Designing a minibinder for indole-3-glycerol phosphate synthase

The target is indole-3-glycerol phosphate synthase from Petrotoga mobilis.

Target sequence: MYLEKIVETKREEVAKLKEKKISLKDSFQKGKLTLIAEIKKASPSKGIISTNFDPQRQLELYIKGGADAISILTDEKYFQGSTNILKELRPKTNLPILRKDFIIDPIQIYQSLFLGANVILLIASILTKKEISNFLKISKDIGLEAIVEVHNHQELTKVLDTETEILGINNRDLSDFSLSLRNTEKLLEELEKLGKRRDFYVISESGIKEKSDIDYLRSLEVDGVLIGEALMKENDPVLKIGELFPEKRSNLQ

Starting binder, the first baseline: MEKEYTIEDLEELIEAIIDFIEDKGLEDYIKSKGVTLEEVKEFLSNIKTNRQLNALSHLLSLMKSSKDRKDIKDLVKIVVELVKLFRN

The predicted pose of the binder on its target:
Amino acid sequence: MYLEKIVETKREEVAKLKEKKISLKDSFQKGKLTLIAEIKKASPSKGIISTNFDPQRQLELYIKGGADAISILTDEKYFQGSTNILKELRPKTNLPILRKDFIIDPIQIYQSLFLGANVILLIASILTKKEISNFLKISKDIGLEAIVEVHNHQELTKVLDTETEILGINNRDLSDFSLSLRNTEKLLEELEKLGKRRDFYVISESGIKEKSDIDYLRSLEVDGVLIGEALMKENDPVLKIGELFPEKRSNLQ
Amino acid sequence: MEKEYTIEDLEELIEAIIDFIEDKGLEDYIKSKGVTLEEVKEFLSNIKTNRQLNALSHLLSLMKSSKDRKDIKDLVKIVVELVKLFRN
């Protein structure tokens, strides 16, 4: 019957309109450290990190290694990323995807959603408090989550009165590119003194290289980490993830 | 909070966005940015997900509530840039 075939086609169309929610916030669970694994060819501080850059293979390895979310650089000039990488990788995973870029205009927020990102990055060093608040509202209204990234006390203070739910603490000093994981500790202590630690899920970013770094950050009770260079440099990022996160090795058995 | 959209909702949204651009006299503006009204219609007809529909519905709501022509043009430019991103 032609009518039955038409209706079945419409059921398929409706199923495509109904998609399961993909959420980075849902990965933050008691007793767990969320791994956001980053796909990055280059950076201003390091130059080329991956000489045989293959984003699809990297994604496959990050999934095999047990990443909880994927970060994809989309800045072309300084990171040699692309929005095409994000768009092409979206159908290849059900993990949350963070668009790692420098958002300064609502155009980019809508673009991020249409590319298939689940999470955007808002950087307190380049945005005013009013812009952060506005972009958080747009993101929430269209179903995106946001990491609001801070580097220091002044930037943290700027975001405390916003609707920020996920705070990214970047351990790299933007003025001299120095790295210290103690920046995460310093800003967490500030949140504790203010009685505001529980207002945020906290991600530590940059400078995470080895198991002792992970152990240190776990002792600070961060909710997650974002790791790029240390994984991108490896011929076997699955092995490296297993070294950093021993509990994830059992997922390969 | 997240609305489930029907095929009829998609068709109504497409028509509403096209009508808004025409009624505000913005066809020449989007053409000056390298996008035709037919390209906007084609882009909208290829929407695949409920998230994309919700985002466009939200954008249309902002466009309709705006009174400043510069703000309206900025919002319509979001549609233009989405078309460019996806038309290959």
């Amino acid at each position: 019957m032609y009518l039955e075939k038409i209706v079945e086609t419409k059921r398929e169309e409706v199923a495509k309109l109904k998609e399961k929610k993909i959420s980075l916030k849902d990965s933050f669970q008691k007793g767990k450290l969320t791994l956001i694994a980053e796909i990055k060819k280059a950076s201003p501080s390091k130059g080329i990190i991956s000489t045989n850059f293959d984003p699809q293979r990297q994604l496959e390895l990050y999934i095999k290694g047990g990443a909880d979310a994927i970060s994809i650089l989309t800045d072309e000039k300084y990171f040699q990323g692309s929005t095409n990488i994000l768009k092409e990788l979206r159908p290849k995973t059900n993990l949350p995807i963070l668009r790692k870029d420098f958002i300064i205009d609502p155009i980019q927020i809508y673009q991020s959603l249409f590319l298939g990102a689940n999470v955007i990055l808002l950087i307190a060093s380049i945005l005013t408090k009013k812009e952060i608040s506005n972009f958080l509202k747009i993101s929430k209204d269209i179903g995106l989550e946001a990491i609001v990234e801070v580097h220091n006390h002044q930037e943290l203070t700027k975001v405390l009165d916003t609707e920020t739910e996920i705070l990214g603490i970047n351990n790299r000093d933007l003025s001299d590119f120095s790295l210290s994981l103690r920046n995460t500790e310093k800003l967490l202590e500030e949140l504790e003194k203010l009685g505001k630690r529980r207002d945020f899920y906290v991600i530590s970013e940059s400078g995470i290289k080895e198991k002792s770094d992970i152990d240190y950050l776990r002792s600070l009770e961060v909710d997650g980490v974002l790791i790029g260079e240390a994984l991108m440099k490896e011929n076997d990022p699955v092995l490296k993830i297993g070294e950093l996160f021993p509990e994830k090795r059992s997922n390969l058995q | 909070m997240e609305k489930e959209y029907t095929i009829e909702d998609l068709e109504e949204l497409i028509e509403a966005i096209i009508d808004f651009i025409e009624d505000k006299g913005l066809e020449d503006y989007i053409k000056s940015k390298g996008v035709t009204l037919e390209e906007v219609k084609e882009f909208l007809s290829n929407i695949k997900t409920n998230r994309q529909l919700n985002a466009l519905s939200h954008l249309l709501s902002l466009m309709k509530s705006s009174k400043d022509r510069k703000d309206i043009k900025d919002l319509v430019k979001i549609v233009v840039e989405l078309v460019k991103l996806f038309r290959n």

Every structure and every effect on binding described here is a computed prediction, and none has been measured.

Trial 1. How would you rate L56I/N88K as a change to binding?

Result: Neutral, most likely, so the baseline stays. Binder L56, in helix 4, rests against target F114, and isoleucine keeps that contact. Both side chains are hydrophobic and equal in size, which may be why either suits the aromatic ring. Binder position 88, at the end of the chain, has no lasting hold on the target as asparagine or lysine.

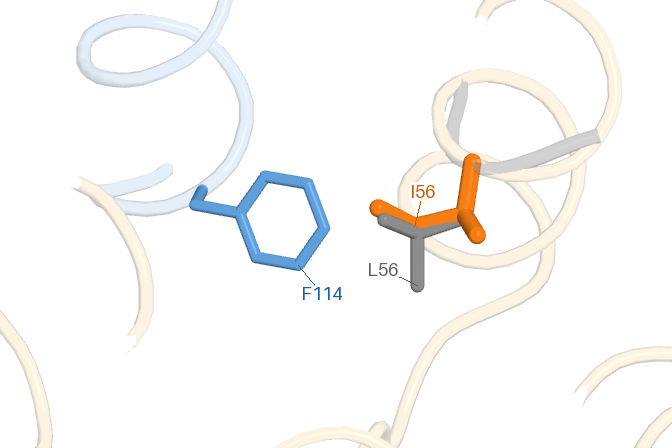
L56I beside target F114, with the old side chain gray, the new one orange and target residues blue. Here and below, any dashes link polar atoms that lie close in one sampled model; the text follows the consensus of the predictions, so the two can differ.

Trial 2. Up, down or flat: binding after I78M/E81Q?

Result: Sharply down, by prediction, and the pair is dropped. Both positions lie in binder helix 5. M78 still meets target P106, I107 and Y110, and Q81 still meets target I107. Nearby, however, binder K77 loses target I107, L82 loses Q111 and F86 loses K87. A more flexible side chain at 78 or the missing charge at 81 could unsettle the helix, but this trial cannot separate them.

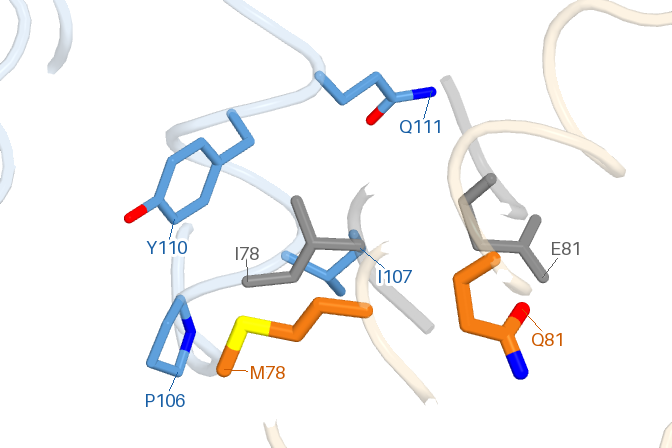
I78M/E81Q with target P106, I107, Y110 and Q111.

Trial 3. Is I7V likely to strengthen binding?

Result: No, it is probably neutral, and the baseline stays. Neither side chain at this position in binder helix 1 touches the target consistently. Binder K77 and I78 lose their contacts with target I107 and P106 at no evident cost, so those losses alone seem unlikely to explain trial 2.

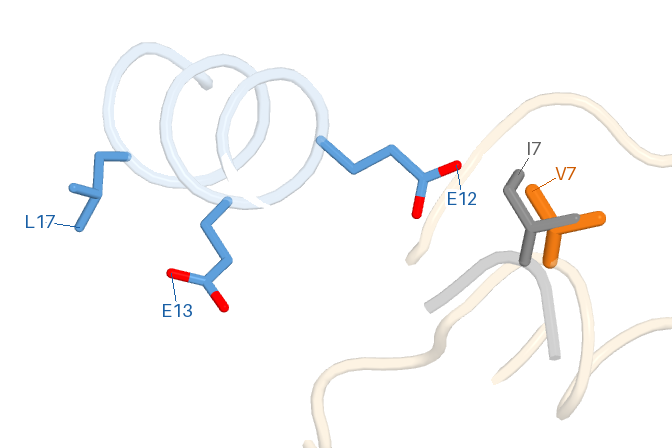
I7V with target E12, E13 and L17.

Trial 4. How would you rate I7M/L82I?

Result: Harmful to binding, most likely, and not kept. Binder position 7 still makes no lasting contact. In helix 5, binder L82 reaches both target Q111 and F114, whereas I82 reaches only F114. The K77 and I78 contacts lost in trial 3 disappear again. Isoleucine branches close to the backbone and may fit this spot less well, though I7M could also contribute.

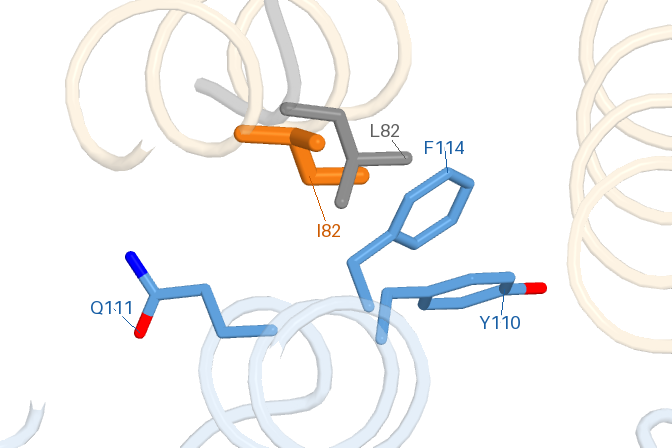
L82I with target Y110, Q111 and F114.

Trial 5. Does binding go up, go down or stay flat after F43D/L53Y?

Result: Flat, as modelled, so the baseline stands. Binder F43, in helix 3, lies against target F114, and aspartate gives up that contact. Position 53, in helix 4, stays off the target. Binder L56 also leaves F114, L82 leaves target Q111, and N54 loses its hydrogen bond to the backbone of target D141. Meanwhile, binder L85 gains contact with F114 and Q52 hydrogen-bonds to its backbone, which may compensate.

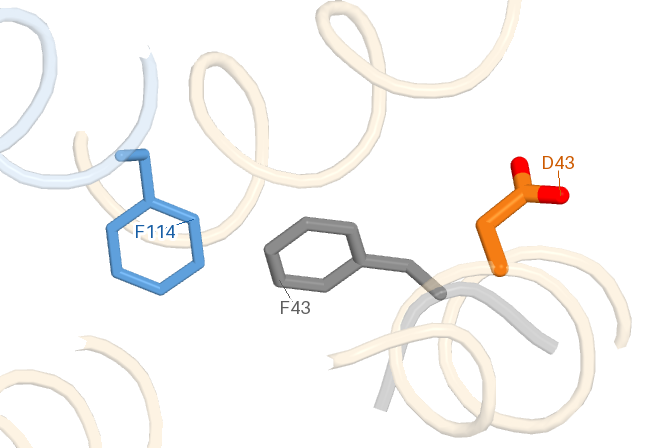
F43D beside target F114.

Trial 6. Is R51H/E81Q likely to strengthen binding?

Result: No, it probably weakens it greatly, and it is discarded. Binder R51, in helix 4, lies along target L113 and hydrogen-bonds to the backbone of target A117. The shorter histidine loses that bond and only grazes target L113 and I142. Q81 keeps target I107, but binder K77, I78 and L82 lose I107, P106 and Q111, respectively. E81Q is shared with trial 2, which makes it a suspect without isolating it.

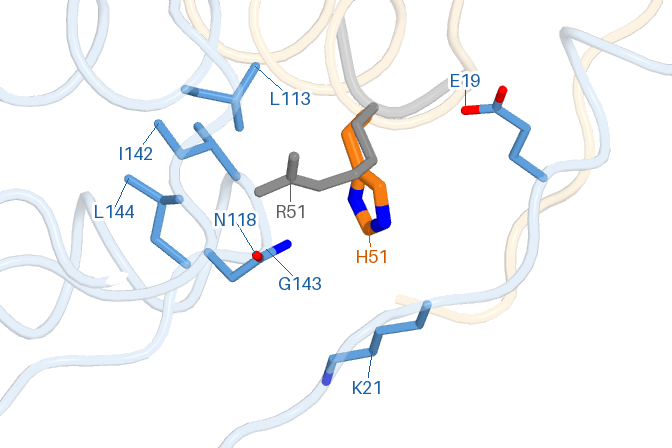
R51H with target E19, K21, L113, I142 and their neighbors.

Trial 7. How would you rate T49L?

Result: Most likely neutral for binding, and the baseline is unchanged. Binder T49, in the loop before helix 4, only brushes target E19, while the larger leucine settles against it. Binder R51 and Q52 gain hydrogen bonds to the backbone of target L113 and F114, and N54 loses its bond to target D141. Added contact does not necessarily improve the prediction.

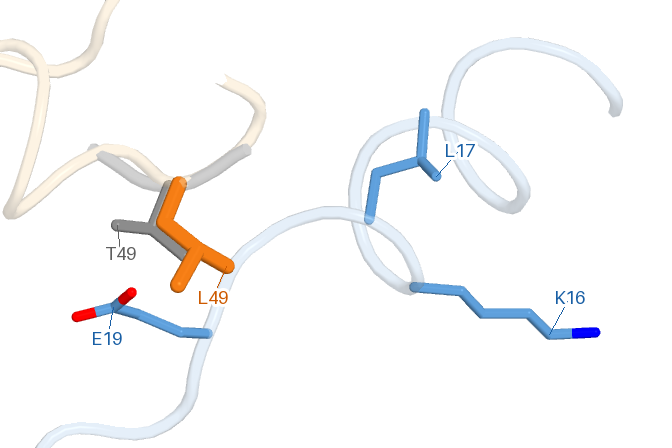
T49L with target K16, L17 and E19.

Trial 8. Up, down or flat: binding after R51V?

Result: Down, by prediction, so arginine stays. Valine still touches target L113, but its side chain cannot hydrogen-bond to the backbone of target A117. Binder I78 also loses target P106. This mutation stands alone, and together with trial 6 it suggests that arginine's long reach and hydrogen-bonding tip both suit this site.

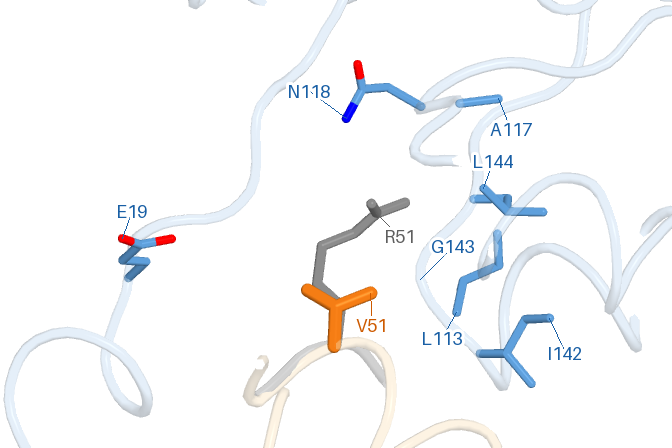
R51V with target L113, A117, I142 and surrounding residues.

Trial 9. Is I7E/Q52M likely to strengthen binding?

Result: No, it is probably neutral, and it is not carried forward. Binder position 7 again has no stable contact. In helix 4, methionine lies against target F114 as glutamine did, so a polar tip appears optional at 52. Binder L82 loses target Q111, as it did in trial 5, so that loss alone may not account for trial 4.

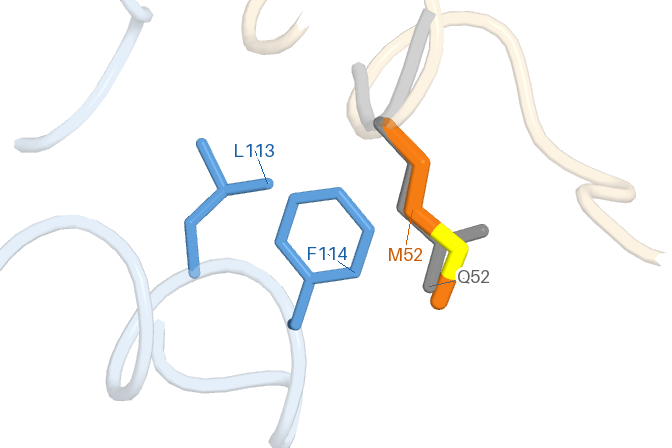
Q52M with target L113 and F114.

Trial 10. How would you rate K77L?

Result: Beneficial to binding, most likely, and it becomes the new baseline. In binder helix 5, lysine and leucine both contact target I107. The partner is unchanged, so the explanation may be chemical: leucine offers a wholly nonpolar surface to the isoleucine, where lysine brings a flexible chain and a charge that prefers water.

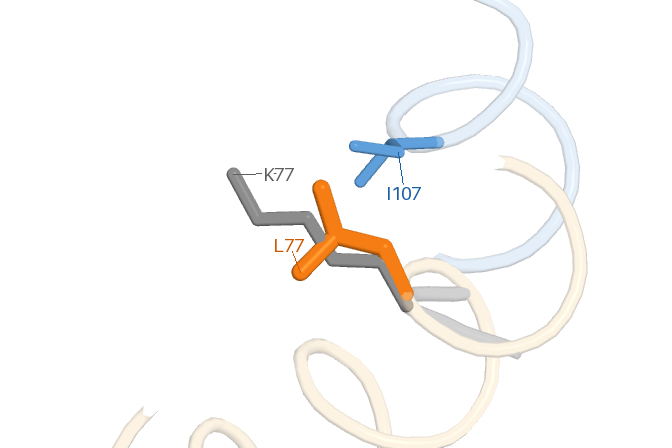
K77L beside target I107.

Trial 11. Does binding go up, go down or stay flat after E81P/L82V?

Result: Far down from the K77L baseline, as computed, and the pair is dropped. Binder P81 loses target I107, and V82 keeps target F114 but loses Q111. Binder A55 trades target Y110 for F114, Q52 gains target L113, and F86 loses target L115. Proline interrupts a helix's backbone hydrogen bonds, and valine is shorter and less helix-friendly than leucine, so either could disturb helix 5.

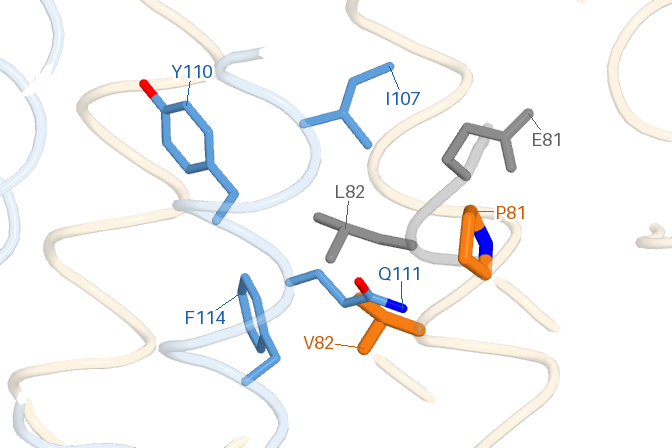
E81P/L82V with target I107, Y110, Q111 and F114.

Trial 12. Is N54H/H58V likely to strengthen binding?

Result: Yes, likely, and both mutations join K77L in the baseline. In binder helix 4, N54 had only been grazing target D141 and I142. Histidine there hydrogen-bonds to the D141 backbone and rests on I142. V58 gives up the hydrogen bonds that H58 made to target Y110 and D141, but stays against D141 and I142. The backbone of binder E81 also gains a hydrogen bond to target Q111. The pair may cover the nonpolar I142 better while keeping a polar anchor, though neither mutation can be credited alone.

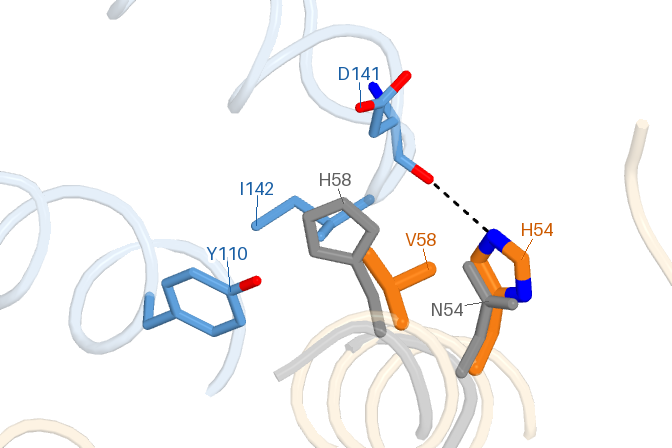
N54H/H58V with target Y110, D141 and I142.

Trial 13. How would you rate F43L/N50H?

Result: Most likely harmful to binding, so the baseline stays. Binder L43 loses target F114. In helix 4, binder position 50 previously had no firm contact, and as histidine it touches target K16 and forms a backbone hydrogen bond with E19. Binder A55 gains F114, but E81 and L82 lose target Q111, and F86 loses target L115. Since the contact at 43 was dispensable in trial 5, the loosening of helix 5 may matter more. Which mutation causes it is unclear.

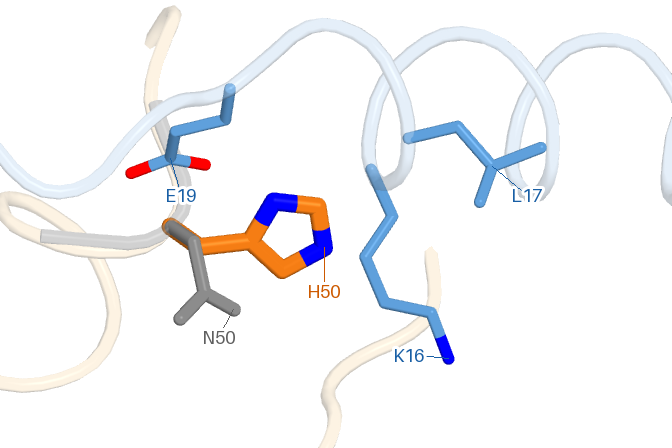
N50H with target K16, L17 and E19.

Trial 14. Up, down or flat: binding after K48Q/L62K?

Result: Flat, by prediction, and the pair is not kept. Binder loop position 48 only skims target K16, and as glutamine also skims L17. In helix 4, binder L62 had slight contact with target Y110, while lysine forms a salt bridge with target D141. The charges match, but competition from water may leave little net gain.

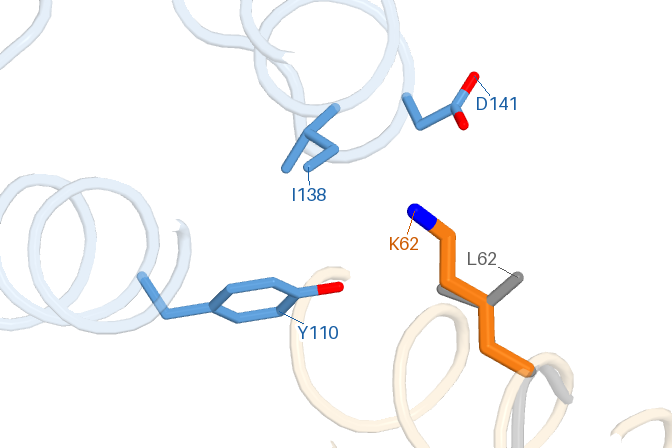
L62K with target Y110, I138 and D141.

The best design overall carries N54H/H58V/K77L and is predicted to bind better than the starting binder, with a confidently modelled interface.

Final sequence: MEKEYTIEDLEELIEAIIDFIEDKGLEDYIKSKGVTLEEVKEFLSNIKTNRQLHALSVLLSLMKSSKDRKDIKDLVLIVVELVKLFRN

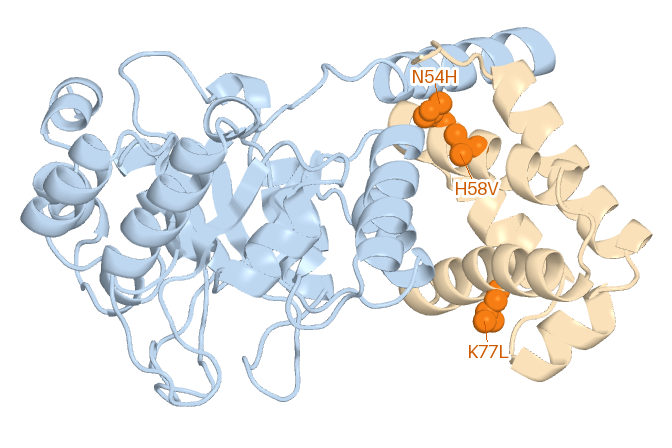
The final complex, with the target pale blue, the binder pale orange and the side chains that differ from the start as orange spheres.

The predictions favor a largely hydrophobic face on binder helices 4 and 5. Binder A55, L56, L59, I78, L82, L85 and F86 cover the target helix running from I107 to L115, especially Y110 and F114. They favor leucine over lysine at binder 77, facing target I107, and histidine at 54 paired with valine at 58, facing target D141 and I142. At binder 51, they favor a long hydrogen-bond donor, arginine, that can reach the backbone of target A117.

The predictions argue against shortening R51 and for keeping E81 and L82. Every variant at those last two positions fared worse, though always alongside another mutation, and proline in helix 5 is a particular risk. Extra contacts at the margins, with target K16 and E19 or through a salt bridge to D141, bring no predicted gain in the variants tried.